# A nanobody against a Pedobacter acyl dehydratase

The surface covered here belongs to an acyl dehydratase from Pedobacter. It combines short helical stretches with neighbouring loops and carries aromatic, aliphatic and charged side chains. The binder is a nanobody, numbered sequentially along its chain rather than by an antibody scheme. All structures and binding outcomes are computational estimates, and none has been measured.

Target sequence: MVIINSFEEYKAFLGSEIGASQWHKIEQNQIDKFADATLDFQWIHTDPEKAKNSSPFGSTIAHGYLTLSLIPYLWKQIADIQNVKMEVNYGIESFKFNKPVLVNDEVQLRAKLIAICDLRGITKVVIEANLDIKGQTKTAYTGNVVFLYHFK

Starting nanobody: QVQLQESGGGLVQAGGSLRLSCAAAGRTSSISATGWFRQAPGKEREFVGTMMGIWDSTYYADSVKGRFIISRDNAKNTVYLQMNSLKPEDTAVYYCAATKDMFTPREEFTYWGQGTQVTVSS

Structure prediction before any mutation:
Amino acid sequence: MVIINSFEEYKAFLGSEIGASQWHKIEQNQIDKFADATLDFQWIHTDPEKAKNSSPFGSTIAHGYLTLSLIPYLWKQIADIQNVKMEVNYGIESFKFNKPVLVNDEVQLRAKLIAICDLRGITKVVIEANLDIKGQTKTAYTGNVVFLYHFK
Amino acid sequence: QVQLQESGGGLVQAGGSLRLSCAAAGRTSSISATGWFRQAPGKEREFVGTMMGIWDSTYYADSVKGRFIISRDNAKNTVYLQMNSLKPEDTAVYYCAATKDMFTPREEFTYWGQGTQVTVSS
């Protein structure tokens, strides 16, 4: 985990990978809770018996947006941004899902700083996010997330 | 709108290899997944594996994992099943099937071939 105390320390990573999260196992209970929260109850996500017997994947799969929604959690395992008054999940850009994440797959976020600027005292960063699936070469997704920070 | 034809079946000794082909014709751009299935005499048809077209990814039944490999050639509109380390238990009629909607239960795939016989002698 990398500790970043200021705009200047953050900027030092520009063009570089900041780090990778720990592996996170996506379990059926988490998928079911996301289905409840988003009202997406499609059988491919929420019916393990049917998915085992009839799914083209051989199991249930996570919602694509569940895997995207984990970014703030996984990002906190990569970087600890200190001396902030405010932090905002501001945007998502150029995001492509490359393959499904199956139940009980383990995923890891890799994060690269591709842009940073100061907008009248607000720091804007663009992070290239790649989600790896353990034992596989193709990522679950590639895309950009935008965070805003107000340093103290 | 889509016709599927399997080929490459035959007689092979245990431990041998065969490659099956599933040639697709018609409105093939609408196919999102192609699956392989097999049916032994007196048994229900069982899932072998799937190729997911938009993700170019494969999934296999436990009984064939590590021995069977699904691949495709988009220029020929053909999906292959490479069967290695064949066992007498692999003896069956092998079918390919395809669907426009990859979230369709695999027994409800829309397009089916006629099947090709694979016989594995001990």

Each design mutates the reference, meaning the best nanobody so far, and is compared with it. The first reference is the starting sequence, which the model cannot place on the target with confidence.

## The CDR3 loop

F103I, in CDR3, decreases predicted affinity. It trades an aromatic ring for a smaller, branched side chain, but neither version has a reliable pose, so no particular contact can be blamed.

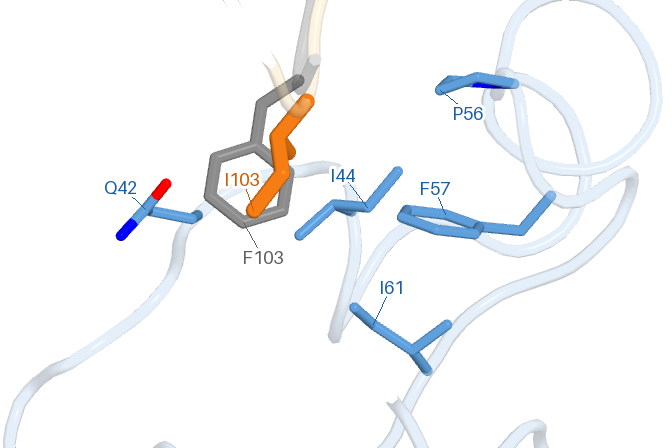
F103I near target Q42, I44, P56, F57 and I61, with the old side chain gray, the new one orange and target residues blue. In every panel, a dashed line is a polar contact in that particular model; the text counts only contacts that most of the models share.

With E107S, the nanobody is less likely to bind, by the model. The mutation shortens a CDR3 side chain and removes its negative charge. The pose remains uncertain, leaving the cause open.

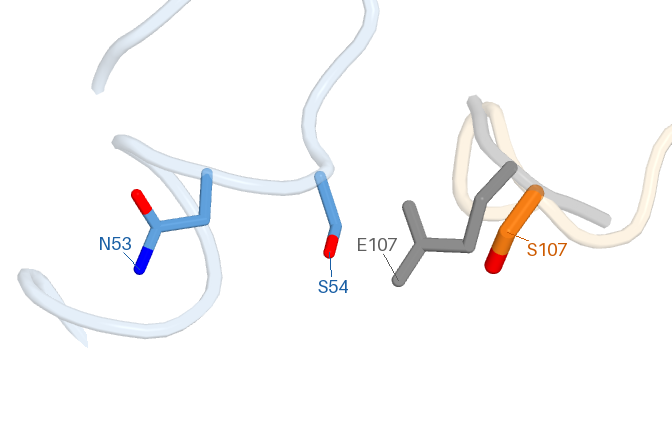
E107S beside target N53 and S54.

R106H and F109Y, made together in CDR3, are predicted to strengthen binding, and a defined pose emerges. Binder H106 lies against target S54, S55 and P56. It makes a backbone-to-backbone hydrogen bond with S54 and also bonds to the backbone of S55. Binder Y109 has no lasting contact with the target. A compact histidine may suit this stretch better than a long arginine, but tyrosine could be shaping the loop, and neither mutation is tested alone. The pair becomes the reference.

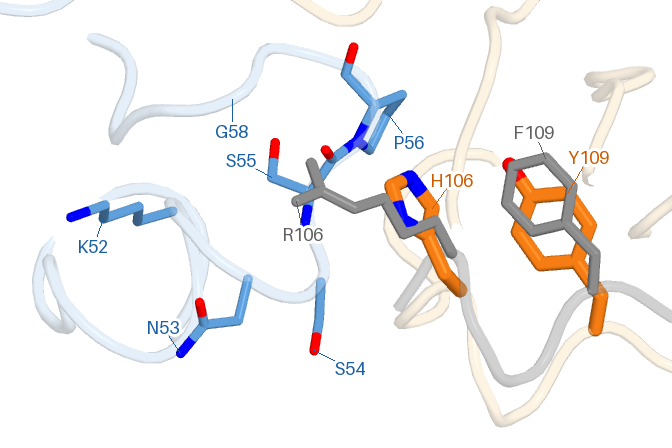
R106H and F109Y, shown with target K52, N53, S54, S55, P56 and G58.

Predicted affinity decreases with F103L. In the reference, binder F103 rests against target Q42, I44, F57 and I61, while its backbone hydrogen-bonds to W43. With leucine, the model no longer settles on a pose. Since leucine is also hydrophobic, the size and flat shape of the ring probably matter in this largely nonpolar patch.

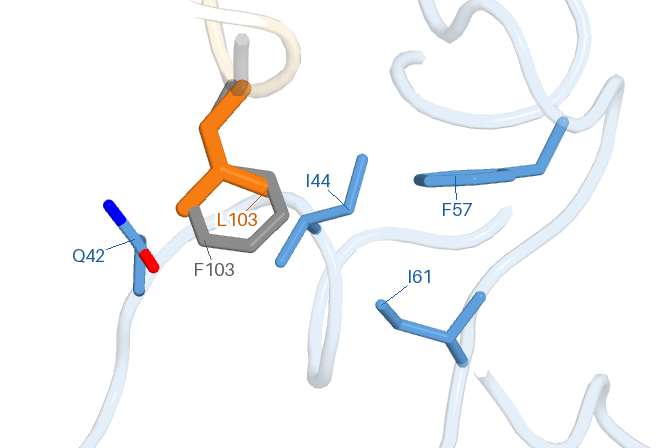
F103L among target Q42, I44, F57 and I61.

K100N leaves predicted affinity about the same. Neither lysine nor asparagine at this CDR3 position stays in contact with the target, which fits the indifference to losing a charge. The reference keeps K100.

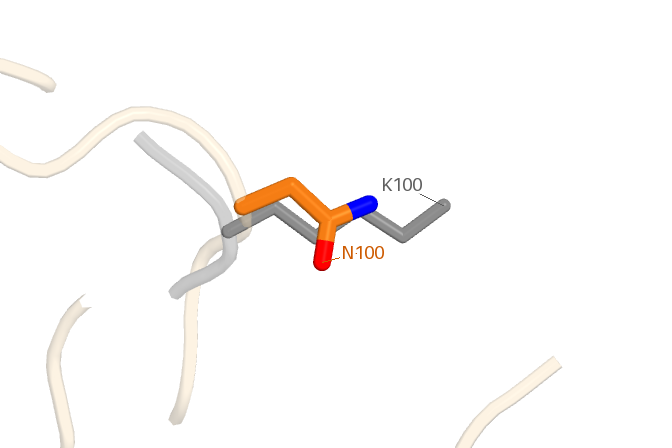
K100N, with no target residue close enough to be drawn.

## CDR2 and the target loops

M52I, in CDR2, makes no appreciable difference to predicted binding. Isoleucine covers target P56 and F57 just as methionine does, so either nonpolar shape seems acceptable. Elsewhere, binder W55 picks up target F57, and binder H106 gains a hydrogen bond to the backbone of target N53 while leaving P56. These shifts bring no net gain, and M52 stays.

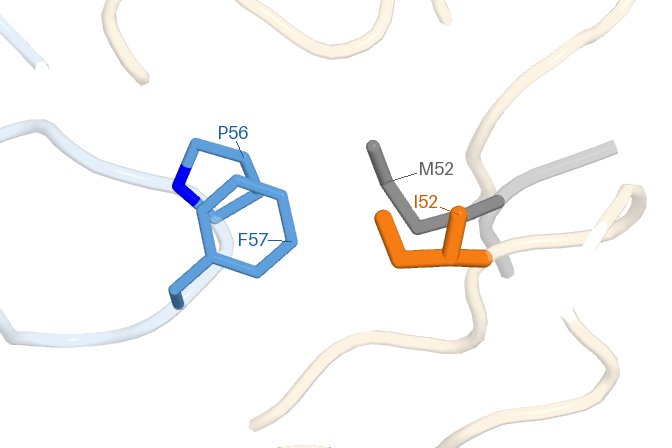
M52I against target P56 and F57.

Y59Q is predicted to weaken binding. Binder Y59, also in CDR2, lies against the same target pair, P56 and F57, and the glutamine design has no dependable pose. Proline and phenylalanine both pack well against aromatic rings, and a flexible amide is probably a poor substitute.

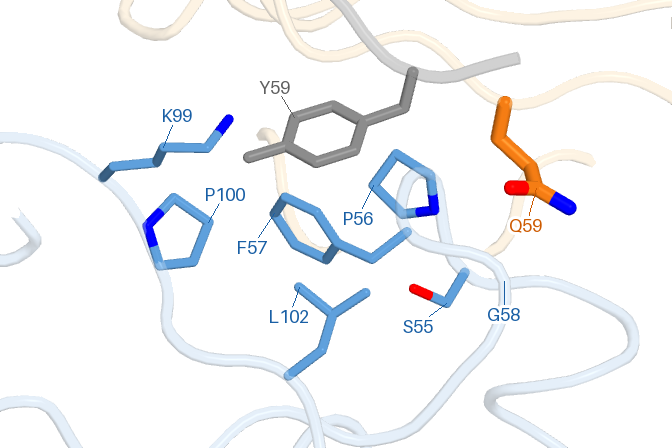
Y59Q with target S55, P56, F57, G58, K99, P100 and L102.

M52Q makes the nanobody far less likely to bind, by the model. The packing of methionine on target P56 and F57 gives way to an uncertain pose. Glutamine is about as long as methionine, whereas the tolerated isoleucine is shorter and branched, so polarity is the likely problem. An amide here would lose contact with water while facing side chains that cannot hydrogen-bond to it.

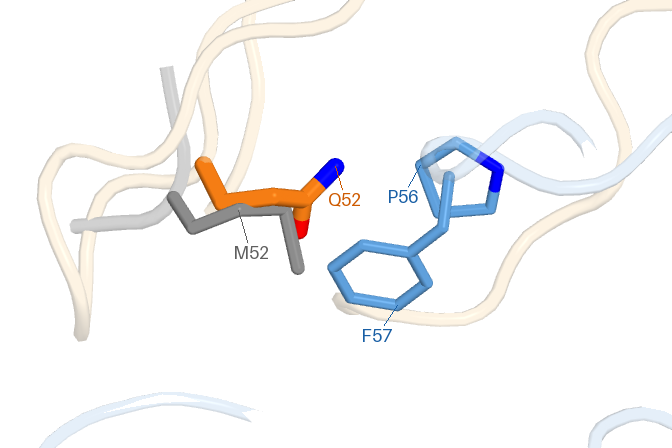
M52Q beside target P56 and F57.

W55F lowers predicted affinity. In the reference, this CDR2 tryptophan spreads across target N98, K99 and P100, and its backbone hydrogen-bonds to K138. The phenylalanine design cannot be placed reliably. Aromatic character alone appears insufficient, perhaps because the smaller ring spans less of the loop.

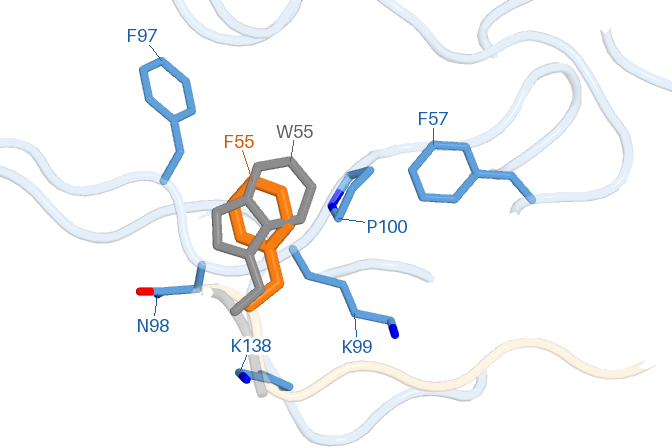
W55F with target F57, F97, N98, K99, P100 and K138.

## Around the target helices

Predicted affinity decreases sharply with E107Y. Binder E107 hydrogen-bonds to target S54, and with tyrosine the pose becomes uncertain. A carboxylate is a good acceptor for a serine hydroxyl, and a bulky neutral ring may not reproduce that arrangement. Serine also fared worse here, albeit in the unplaced starting design, which is consistent with a need for glutamate's reach or charge.

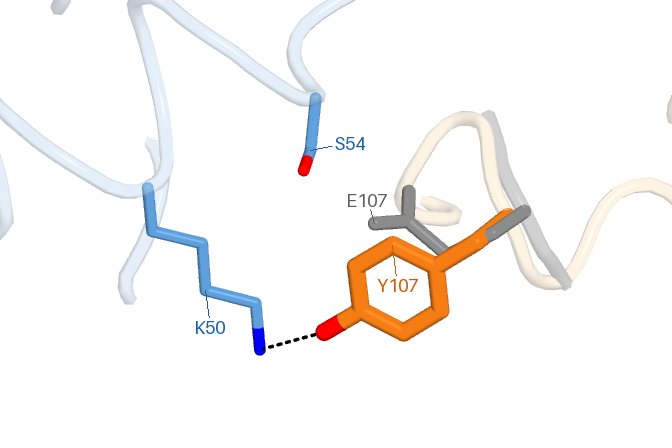
E107Y near target K50 and S54.

P105Q, in CDR3, is predicted to weaken binding greatly. Binder P105 sits against target W43 and K50, while the glutamine design lacks a trustworthy pose. Proline offers a compact nonpolar ring to the tryptophan and also restricts the backbone of its own loop. Glutamine gives up both properties, and either loss could contribute.

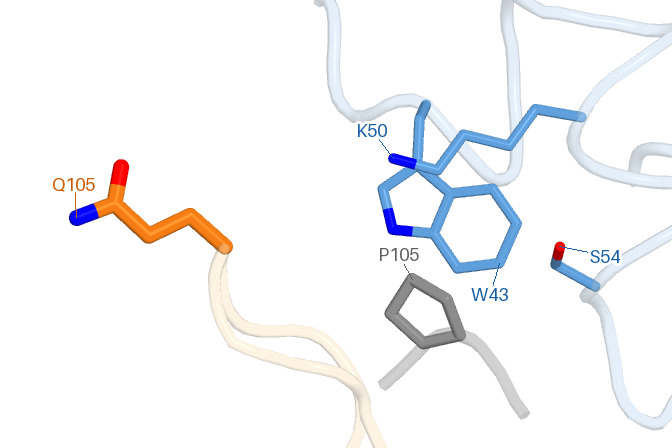
P105Q laid onto the earlier design's pose, with target W43, K50 and S54.

Combining Y59K in CDR2 with P105T in CDR3 produces a large drop in predicted affinity. The tyrosine that meets target P56 and F57 and the proline that meets W43 and K50 are both gone, and no reliable pose remains. Each position has already responded poorly to glutamine, so both mutations are plausible causes, but their shares cannot be separated.

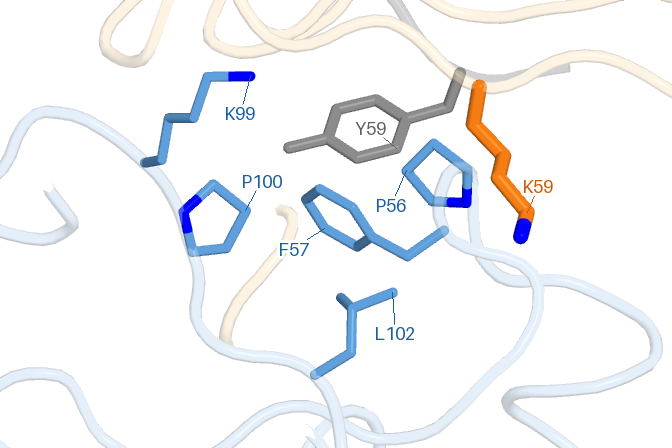
Y59K with target P56, F57, K99, P100 and L102.

## CDR2 and the target lysines

S57E, in CDR2, produces a large increase in predicted affinity. Serine makes no persistent contact, whereas binder E57 lies along target K99 and forms salt bridges with K99 and K138. The longer, negatively charged side chain reaches a positive patch that serine leaves unused, which probably accounts for the gain. Binder W55 also gains contact with target F57, while binder H106 loses its contact with P56 and its hydrogen bond to the S55 backbone. This design becomes the reference.

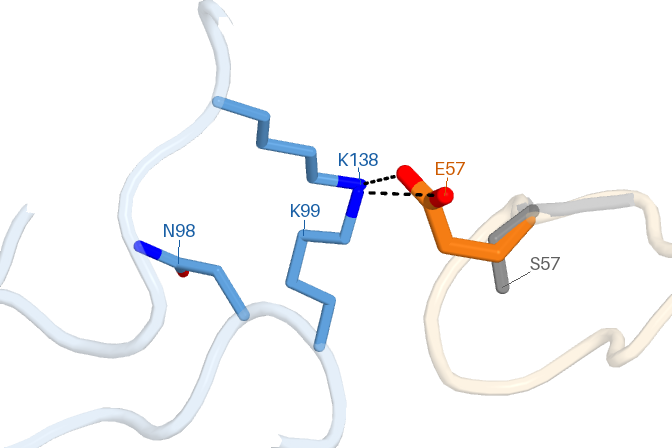
S57E beside target N98, K99 and K138.

## Aromatic positions and the CDR3 backbone

F103I, now on the reference carrying E57, is predicted to weaken binding. This time there are poses to compare. Binder F103 touches target I44, F57 and I61 and makes a backbone hydrogen bond to W43. Isoleucine touches W43, I44 and F57, but loses I61 and the hydrogen bond, and binder W55 also parts from target F57. Together with the leucine result, this suggests that the ring both fills the patch and positions the backbone.

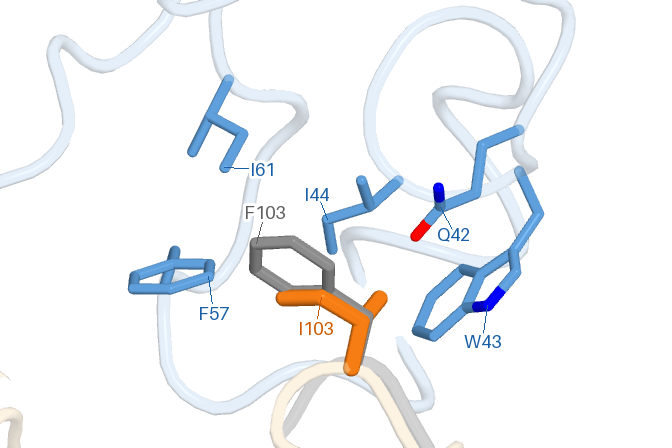
F103I among target Q42, W43, I44, F57 and I61.

The W55L design is less likely to bind, by the model. Leucine keeps the backbone hydrogen bond to target K138 and still touches P100, but gives up tryptophan's contacts with target F57, N98 and K99. As with phenylalanine, the likely shortfall is side-chain area.

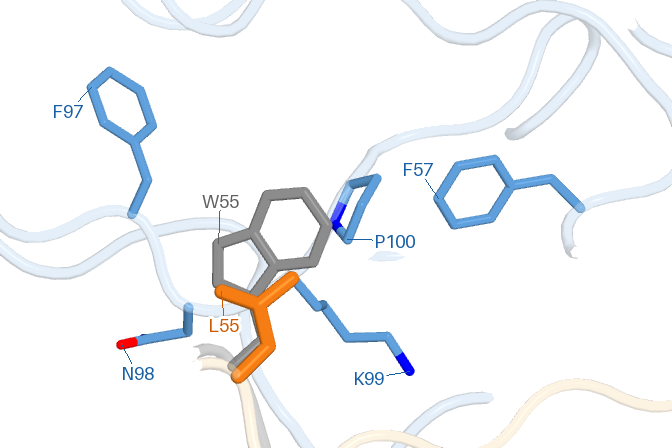
W55L with target F57, F97, N98, K99 and P100.

M102P, in CDR3, increases predicted affinity. Neither residue keeps contact with the target, so the contacts do not explain the gain. Proline might stiffen the loop next to binder F103, though that is conjecture. The mutation is carried forward.

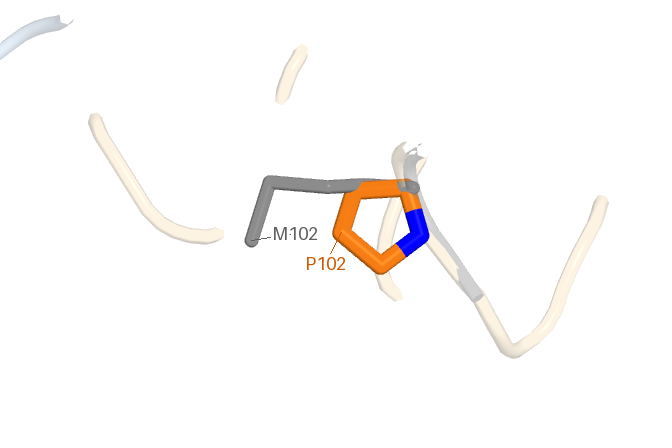
M102P, with no target residue near enough to be drawn.

## The complete interface

The best design overall carries S57E, M102P, R106H and F109Y. By the model, it is far more likely to bind than the starting nanobody, and its interface is predicted with confidence.

Final nanobody: QVQLQESGGGLVQAGGSLRLSCAAAGRTSSISATGWFRQAPGKEREFVGTMMGIWDETYYADSVKGRFIISRDNAKNTVYLQMNSLKPEDTAVYYCAATKDPFTPHEEYTYWGQGTQVTVSS

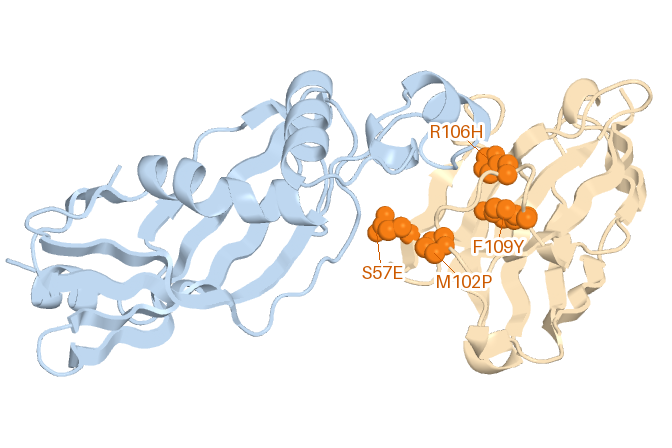
The final complex, with the target pale blue, the binder pale orange and side chains that differ from the start as orange spheres.

## What this target wants from a binder

The predictions favor nonpolar cover over target P56 and F57. In the final design, binder F47 from the framework joins T50, M52 and Y59 around P56, with Y59 also meeting F57. Position 52 accepts methionine or isoleucine, and position 59 does best with tyrosine. Binder positions 47 and 50 remain untested.

They also favor large aromatic side chains at two sites: binder F103 against target Q42, I44, F57 and I61, and binder W55 across target F57 and the loop from N98 to P100. Next to the tryptophan, an acidic residue long enough to reach target K99 and K138, as E57 does, gives the largest predicted gain of any single step.

Along CDR3, the model prefers P105 against target W43 and K50, and E107 hydrogen-bonded to target S54. Binder H106, which lies on target S54 and S55, is best kept with Y109, since they are only tested together. Proline is favored at binder position 102 despite lacking steady contact, while position 100 takes lysine or asparagine about equally well.

The predictions argue against smaller side chains at binder positions 55 and 103, glutamine in place of the packing residues at 52, 59 and 105, and serine or tyrosine in place of the glutamate at 107.